# Side-chain replacements in an antibody Fv against a molybdopterin synthase subunit

The target was the bacterial sulfur carrier subunit of molybdopterin synthase, a small protein that supplies sulfur for molybdenum cofactor biosynthesis. The site spanned strands and loops, combining exposed hydrophobic side chains with a polar, largely acidic surface.

Target sequence: MTNSLNIQVVYFAKLRELTGLDQETFSISKGSNPTDLLASINEKHQIDIGSNFKIAVNDEFSDWDVKLNDGDRLVFIPPVTGG

Starting heavy and light variable domains: VH: EVQLVESGGGLVQPGGSLRLSCAASGFTFSKKKMNWVRQAPGKGLEWVGEIRSDNRDYTTHYAESVKGRFTISRDDSKNSLYLQMNSLKTEDTAVYYCARLSKFPSFDADPRSLKDPWGQGTTVTVSS VL: DIVMTQTPLSLSVTPGQPASISCKSSQSLDHELGVNMLNWVLQKPGQSPQRLIYEASNRDSGVPDRFSGSGSGTDFTLKISRVEAEDVGVYYCMQTLSRPTFGQGTKLEIK

Co-folded model of the target and the binder:
């Protein structure tokens, strides 16, 4: 089936604690972006994380509307606070 | 083993054209931004340009010195990166490297196993 | 573009002695994620370049611990605690905050 994408999602820090996972694979609809993926993650894990995180797709810093392709690797990078 | 191999260098007259190729292996080429870097004889390294992955619509960026004359492309099905050089000038004489220049190695799942490869280079000489 | 300035441009060192190379950038390389987007690259004679240090202070795999990187913002330093014959070559700092740019290079020789 070419209507879905398998995305590897990598969790660091608090997200690792909230999900209980270092990483997992999500199957999402073709044409989905990181915002759509975040909605699926929130639903699966019964959490409510927002898009105030930074993300990297395949080791490049990315906007929340970047195109996703099958087999892509998405990393959630928690914001650094303080100064 | 991660490897990049450049080819297509040679001698060309000013105003001429040349196409360089870079064959990639040992990593998922289609997912990575790729770069060209050159080194004029006896000089330092100069970034030439980049081409991003399909995730970013294969968007390209170029150093001002080559903009409008050089075109970077890729064929992900062949794990190949290309540099089309037109309107060549004597100052384009250099060894040309293809390279992966990672921004955030710390956020790779295993950054120790995925060093940024550079090819061995291919020599372009632009001379009358 | 971010201008990278290295000093010295040439360095001649007795084997076993330390070496230090400075790199200054025209703007801060500090990323909002708390890392500095500064790399050190070595080109040994007759070879292609290879990265030694990423994010200012992290050694790449296989790089000896006599190499250390430090600094932040606009000022960065590469140190070699005891220079060996295999360390000869040209050292470049390279920033990856924006379009990659390189310093002029520092040629390290054994005297």
């Amino acid at each position: 089936m070419t209507n879905s994408l398998n995305i590897q999602v990598v969790y660091f820090a608090k997200l690792r604690e909230l999900t209980g996972l270092d990483q997992e694979t999500f199957s999402i609809s073709k044409g989905s972006n990181p915002t759509d993926l975040l909605a699926s993650i929130n639903e699966k894990h019964q959490i409510d994380i927002g898009s105030n995180f930074k993300i990297a797709v395949n080791d490049e810093f990315s906007d929340w509307d970047v195109k996703l392709n099958d087999g892509d690797r998405l990393v959630f990078i928690p914001p650094v606070t303080g100064g | 083993e991660v490897q990049l191999v450049e080819s297509g260098g040679g001698l060309v007259q000013p105003g001429g054209s040349l196409r360089l190729s870079c064959a990639a292996s040992g990593f998922t080429f289609s997912k990575k931004k790729m770069n060209w870097v050159r080194q004029a004889p006896g000089k330092g390294l100069e970034w030439v340009g980049e081409i991003r992955s399909d995730n970013r619509d294969y968007t390209t960026h170029y150093a001002e010195s080559v903009k409008g004359r050089f075109t970077i492309s890729r064929d992900d099905s062949k794990n190949s990166l290309y540099l089309q050089m037109n309107s060549l000038k004597t100052e384009d004489t250099a060894v040309y490297y293809c390279a992966r220049l990672s921004k955030f190695p710390s956020f790779d799942a295993d950054p120790r196993s995925l060093k940024d490869p550079w090819g061995q280079g291919t020599t372009v000489t632009v001379s009358s | 573009d971010i201008v990278m300035t290295q000093t010295p441009l040439s360095l001649s060192v007795t084997p076993g002695q330390p070496a230090s190379i400075s790199c200054k950038s025209s703007q801060s390389l500090d990323h909002e994620l708390g890392v500095n987007m500064l790399n050190w690259v070595l080109q040994k004679p007759g070879q292609s370049p290879q990265r030694l240090i990423y994010e200012a202070s992290n050694r790449d795999s296989g790089v000896p611990d006599r190499f250390s990187g430090s600094g932040s913002g606009t000022d960065f330093t590469l140190k070699i605690s005891r220079v060996e014959a295999e360390d000869v070559g040209v050292y470049y700092c390279m920033q990856t905050l924006s379009r990659p740019t390189f310093g002029q290079g520092t040629k390290l020789e054994i005297k």

Residues were numbered sequentially along each chain, not by an antibody scheme. All structures and changes in binding came from computational assessment of predicted interfaces, and none was measured.

In the starting model, heavy CDR-H1 and CDR-H2 faced the polar loops around target Glu60 and Asp72. Heavy CDR-H3 and light CDR-L1 covered target Phe12, Phe61 and Ile77. Each variant was built on, and compared with, the incumbent, meaning the best design up to that point.

## Heavy Arg56 to Ile

Heavy Arg56, in CDR-H2, formed a salt bridge with target Glu60, hydrogen-bonded to that residue's backbone and to target Ser62, and lay against target Val66. Its replacement with Ile was predicted to strongly disfavor complex formation.

The variant could not be placed reliably on the target. Presumably the short, β-branched side chain gave up the polar bonds without reaching enough surface to compensate. Arg was retained.

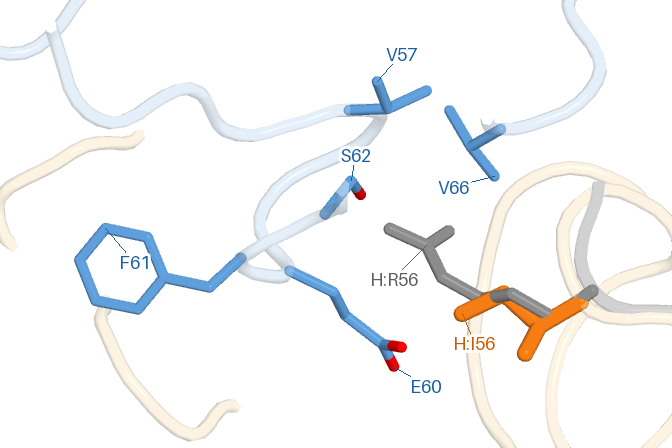
Heavy Arg56 to Ile, with the old side chain in gray, the new one in orange, and target residues including Glu60, Ser62 and Val66 in blue. Dashes in these pictures mark polar contacts in a single prediction; the text counts only contacts that most of the models share.

## Heavy Asn55 to Ser

Heavy Asn55, also in CDR-H2, hydrogen-bonded to target Asn58, Asp72 and the backbone of Lys67. With Ser in its place, the computed affinity moved downward.

No dependable pose emerged. An amide can donate and accept hydrogen bonds in several directions, and the shorter serine probably could not span the same partners. The replacement was dropped.

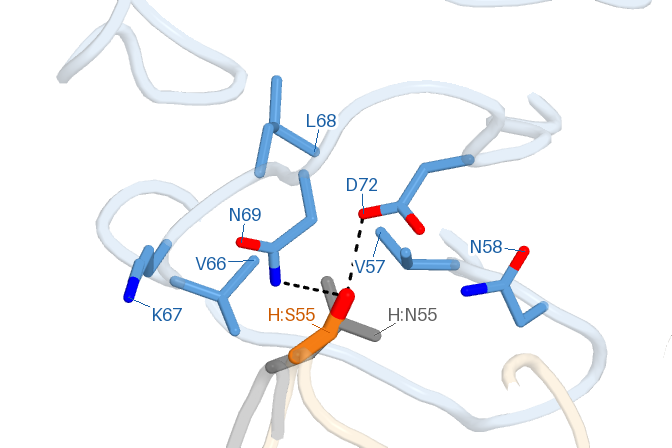
Heavy Asn55 to Ser, with target Asn58, Lys67 and Asp72 among the surrounding residues.

## Heavy Asp57 to His

Heavy Asp57, in CDR-H2, had no persistent contact with the target. Changing it to His made predicted binding essentially no different.

The new ring rested against target Lys67, but this peripheral contact apparently added little. The starting design remained the incumbent.

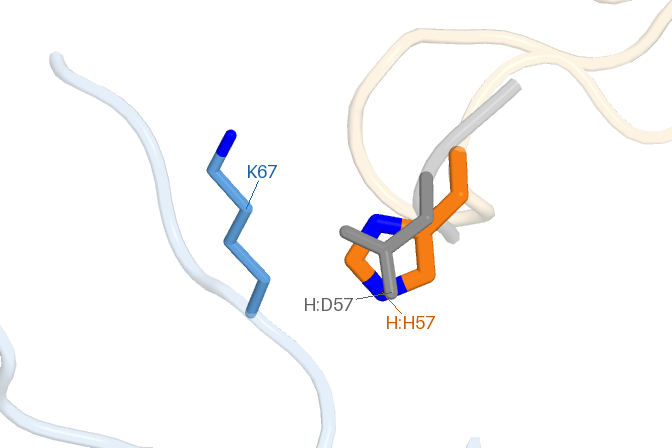
Heavy Asp57 to His beside target Lys67.

## Heavy Asp54 to Trp

Heavy Asp54, in CDR-H2, made a salt bridge with target Lys67 and a hydrogen bond to target Asn69. Relative to the incumbent, Trp seemed to leave modelled complex formation unaffected.

The indole lay across target Lys67, Leu68 and Asn69, while heavy Asp57 took over the salt bridge. Heavy Asn55 lost its bond to target Asn58, and heavy Arg56 its contact with target Val66. Gains and losses plausibly cancelled, and Asp was kept.

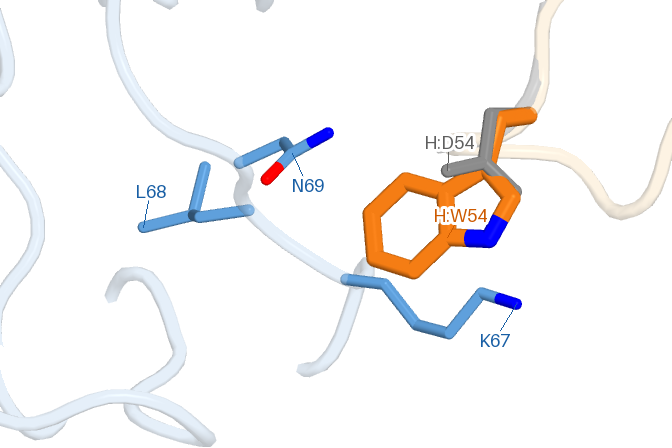
Heavy Asp54 to Trp with target Lys67, Leu68 and Asn69.

## Heavy Asn55 to Asp

This replacement put a carboxylate in place of the amide that linked target Asn58, Asp72 and the Lys67 backbone. The prediction flagged a fall in affinity.

The binding geometry was too uncertain to assign contacts. Asp matches Asn in size, but its side chain cannot donate hydrogen bonds and would probably be repelled by target Asp72. Asn stayed.

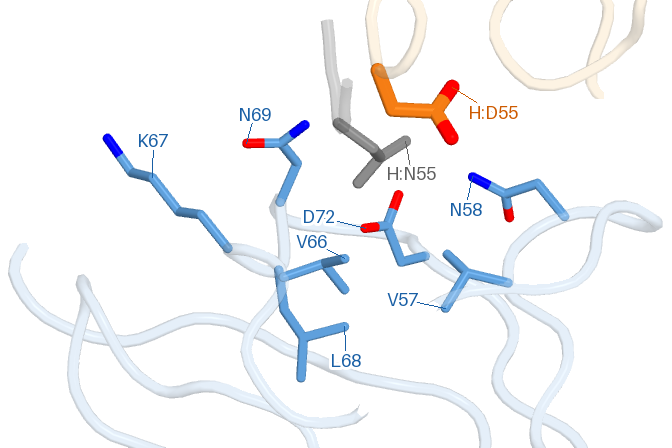
Heavy Asn55 to Asp near target Asn58, Lys67 and Asp72.

## Heavy Lys103 to Asn

Heavy Lys103 sat in CDR-H3 without a stable partner on the target. Its replacement with Asn was predicted to be an improvement.

Asn found no lasting partner either, so direct contacts did not explain the result. Elsewhere, heavy Phe104 gained contact with target Ala56 and Asp59, and heavy Asp54 settled against target Lys67. Heavy Lys31 lost its packing against target Asp72 but kept the salt bridge. Removing the long, charged lysine may have let CDR-H3 seat better. This variant became the incumbent.

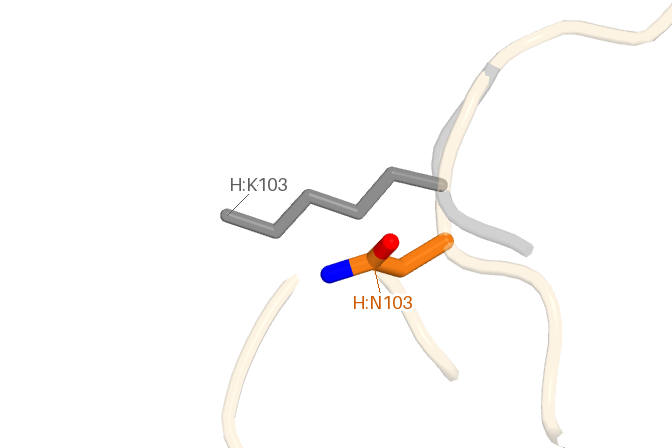
Heavy Lys103 to Asn, with no target residue near enough to be shown.

## Heavy Asp110 to Ile

Heavy Asp110, in CDR-H3, only grazed target Arg73. According to the model, Ile here likely left complex formation unaffected.

Ile made no consistent target contact, so the added hydrophobic surface apparently had nothing to bury itself against. It was not carried forward.

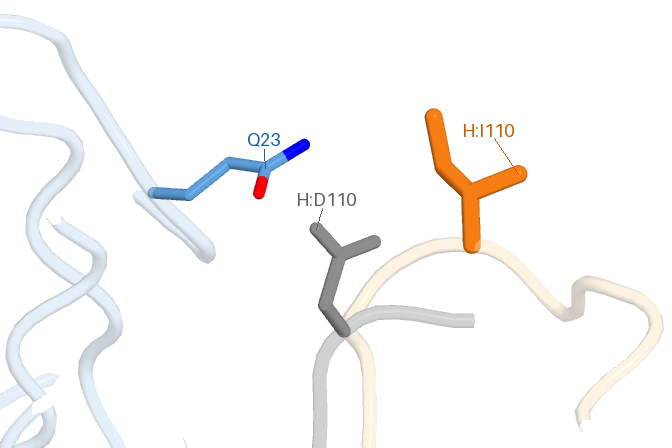
Heavy Asp110 to Ile with target Gln23, the old binder superimposed on the new pose.

## Heavy Arg56 to Lys

In the incumbent, heavy Arg56 paired with target Glu60 and hydrogen-bonded to target Ser62 and the backbones of target Val57, Glu60 and Phe61. With Lys, the predicted affinity declined.

Lys kept the salt bridge and packing with target Glu60 but none of the hydrogen bonds. The pose shifted, and heavy Asp54 lost hold of target Lys67 and Asn69. Positive charge alone therefore seemed insufficient, perhaps because a slender amine could not cover the surface that the flat guanidinium had. The incumbent stood.

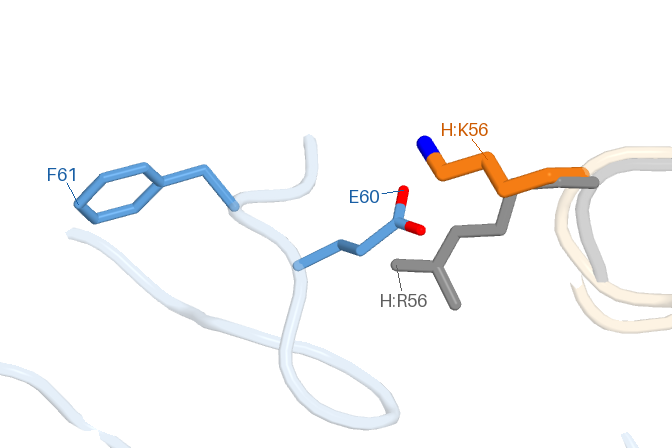
Heavy Arg56 to Lys with target Glu60 and Phe61, the old binder superimposed on the new pose.

## Heavy Asp110 to Asn

Heavy Asp110, still at the fringe of target Arg73, was exchanged for its neutral amide. This made predicted binding weaker.

Asn had no settled target contact. Heavy Phe104 gained contact with target Glu60, while heavy Asp54 lost its packing and salt bridge with target Lys67. Because Ile had removed the same charge without evident cost, local contacts offered no clear explanation. Asp was retained.

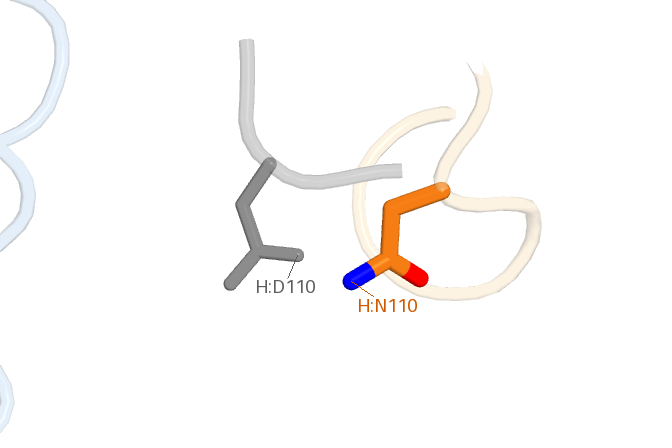
Heavy Asp110 to Asn, with the old binder superimposed on the new pose and no target residue within drawing range.

## Heavy Lys31 to Arg

Heavy Lys31, in CDR-H1, lay along target Asn58 and Gly71, hydrogen-bonded to the target Asp70 backbone and formed a salt bridge with target Asp72. Relative to the incumbent, Arg appeared to disfavor complex formation in the model.

Arg preserved the packing, but its hydrogen bond went to the target Gly71 backbone and the salt bridge disappeared. The compact lysine amine probably fitted this loop better than the broader guanidinium. Lys stayed.

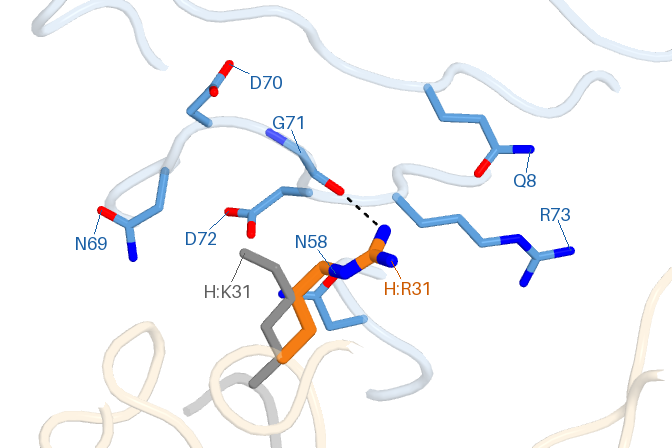
Heavy Lys31 to Arg among target residues including Asn58, Asp70, Gly71 and Asp72.

## Heavy Asp54 to Arg

Heavy Asp54 rested against target Lys67, paired with its charge and hydrogen-bonded to target Asn69. With Arg substituted, the prediction signalled a large drop in affinity.

Arg merely brushed target Asn69. The pose shifted, and heavy Asn55 lost its hydrogen bonds, although heavy Phe107 picked up target Val75. Since bulky, neutral Trp had been tolerated, the likely cause was repulsion from target Lys67 that dislodged the neighboring Asn. The variant was set aside.

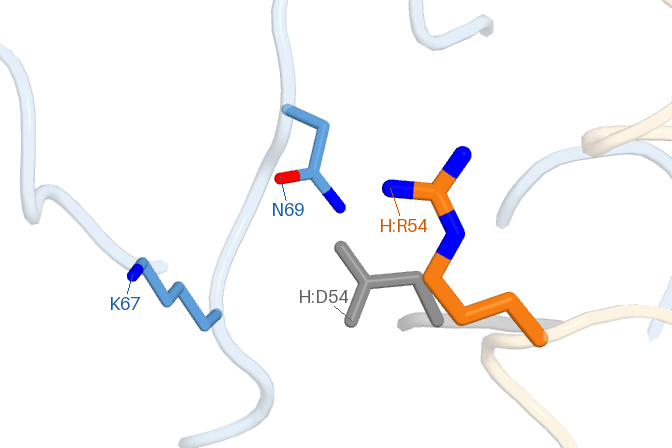
Heavy Asp54 to Arg with target Lys67 and Asn69.

## Heavy Arg56 to Phe

Phe replaced the heavy-chain Arg that bridged to target Glu60 and hydrogen-bonded to target Ser62 and the nearby backbone. The computed result was an improvement.

The ring lay against target Glu60, Ser62 and Val66, and heavy Asp108 gained packing against target Arg73. Taken with the Ile and Lys variants, this suggested that the patch rewarded a broad, planar group with enough reach more than it rewarded charge. Heavy Arg52 also offered target Glu60 another ionic partner. Heavy Phe56 joined Asn103 in the incumbent.

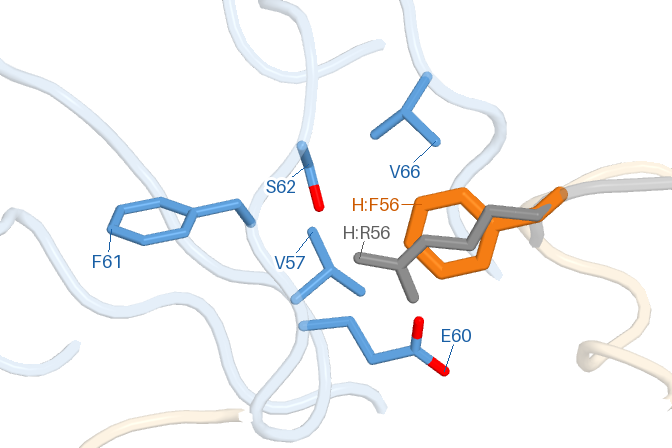
Heavy Arg56 to Phe with target residues including Glu60, Ser62 and Val66.

## Heavy Asn55 to Thr

Heavy Asn55 still bonded to target Asn58, Asp72 and the Lys67 backbone. Its replacement with Thr was predicted to disfavor complex formation.

Thr touched target Val66 and Asp72 and hydrogen-bonded to target Asn69 and Asp72, leaving the other former partners unbonded. Heavy Asp54 lost its salt bridge to target Lys67 and its bond to target Asn69, and approached the like charge of target Asp72. The branched side chain seemed to rearrange the network unfavorably. Asn was kept.

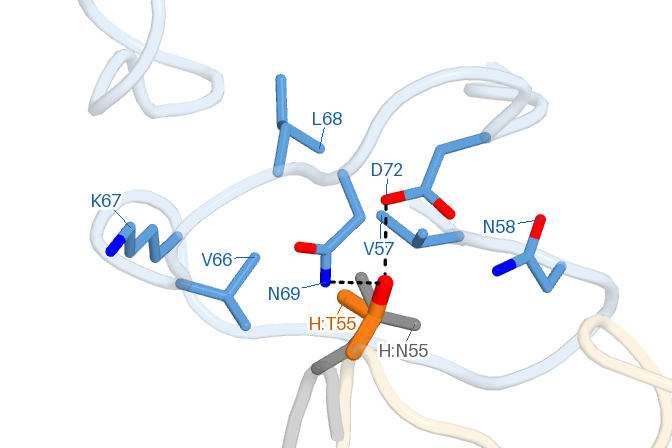
Heavy Asn55 to Thr near target Asn58, Val66, Lys67, Asn69 and Asp72.

## Heavy Asp108 to Leu

In the incumbent, heavy Asp108 of CDR-H3 lay against target Arg73 and formed a salt bridge with it. Changing it to Leu made predicted binding stronger.

Leu nestled against target Phe12 and Ile77, while heavy Phe107 lost contact with target Phe12. Backbone hydrogen bonds now linked heavy Leu108 and Ala109 to target Arg73, and heavy Asp110 to target Asp59. Heavy Pro105 also reached target Phe61. Hydrophobic burial and a better-seated loop probably outweighed the lost salt bridge. The replacement was carried forward.

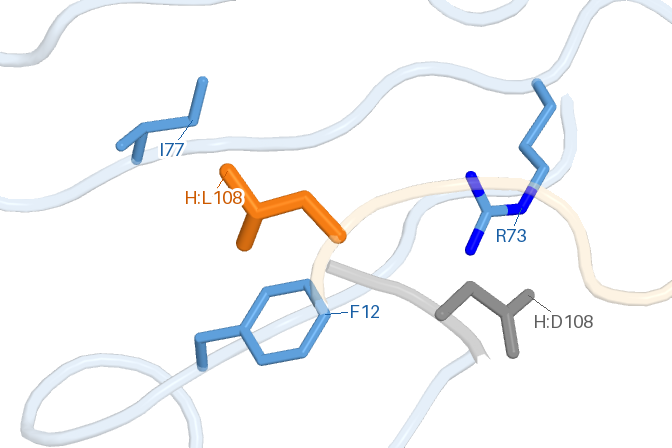
Heavy Asp108 to Leu with target Phe12, Arg73 and Ile77.

## Heavy Asn103 to Leu

Heavy Asn103 now made only glancing contact with target Asp59. Its replacement with Leu was predicted to be a wash.

Leu did not engage the target in any sustained way. The similar results for Asn and Leu suggested that the earlier gain came from removing Lys rather than from adding an amide. Asn was retained.

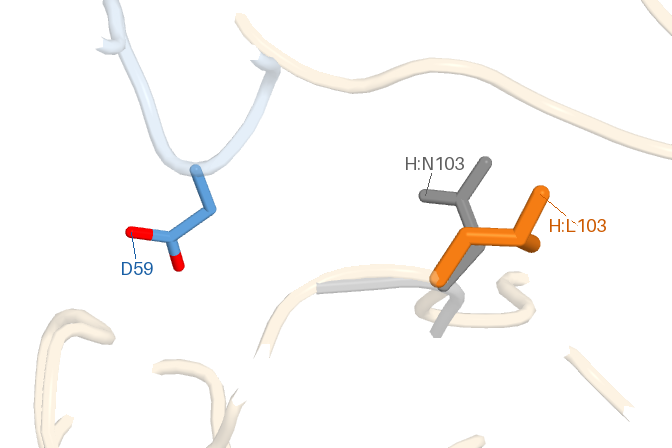
Heavy Asn103 to Leu near target Asp59.

## The resulting design and the target's preferences

The best design overall carried heavy Arg56 to Phe, Lys103 to Asn and Asp108 to Leu. It ranked far above the start in predicted binding, and its interface was modelled with confidence.

Final sequences: VH: EVQLVESGGGLVQPGGSLRLSCAASGFTFSKKKMNWVRQAPGKGLEWVGEIRSDNFDYTTHYAESVKGRFTISRDDSKNSLYLQMNSLKTEDTAVYYCARLSNFPSFLADPRSLKDPWGQGTTVTVSS VL: DIVMTQTPLSLSVTPGQPASISCKSSQSLDHELGVNMLNWVLQKPGQSPQRLIYEASNRDSGVPDRFSGSGSGTDFTLKISRVEAEDVGVYYCMQTLSRPTFGQGTKLEIK

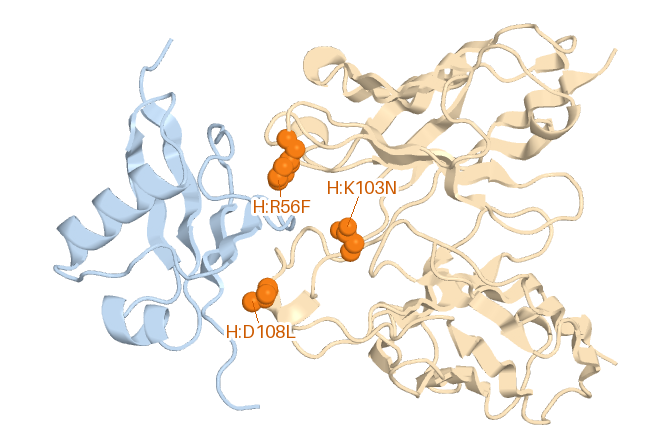
The whole final complex, with the target in pale blue, the binder in pale orange and side chains that differ from the start as orange spheres.

Along the target's polar loops, the predictions favored precisely fitted side chains. These were Asn at heavy 55 to link target Asn58, Lys67 and Asp72, and Lys at heavy 31 to pair with target Asp72. Heavy 54, beside target Lys67, accepted acidic Asp or neutral Trp.

Elsewhere they favored shape and burial over charge pairing: a flat aromatic ring at heavy 56 across target Glu60, Ser62 and Val66, an aliphatic side chain at heavy 108 against target Phe12 and Ile77, and an uncharged residue at heavy 103. Heavy Phe104 and Pro105 and light His31 and Leu33 surrounded target Phe61, while heavy Arg52 and light Glu32 paired with target Glu60 and Lys54, respectively. These supporting positions were not varied.

The predictions argued most strongly against Arg at heavy 54 and Ile at heavy 56. They also disfavored several seemingly conservative heavy-chain replacements: Arg at 31, Ser, Thr or Asp at 55, Lys at 56 and, for unclear reasons, Asn at 110.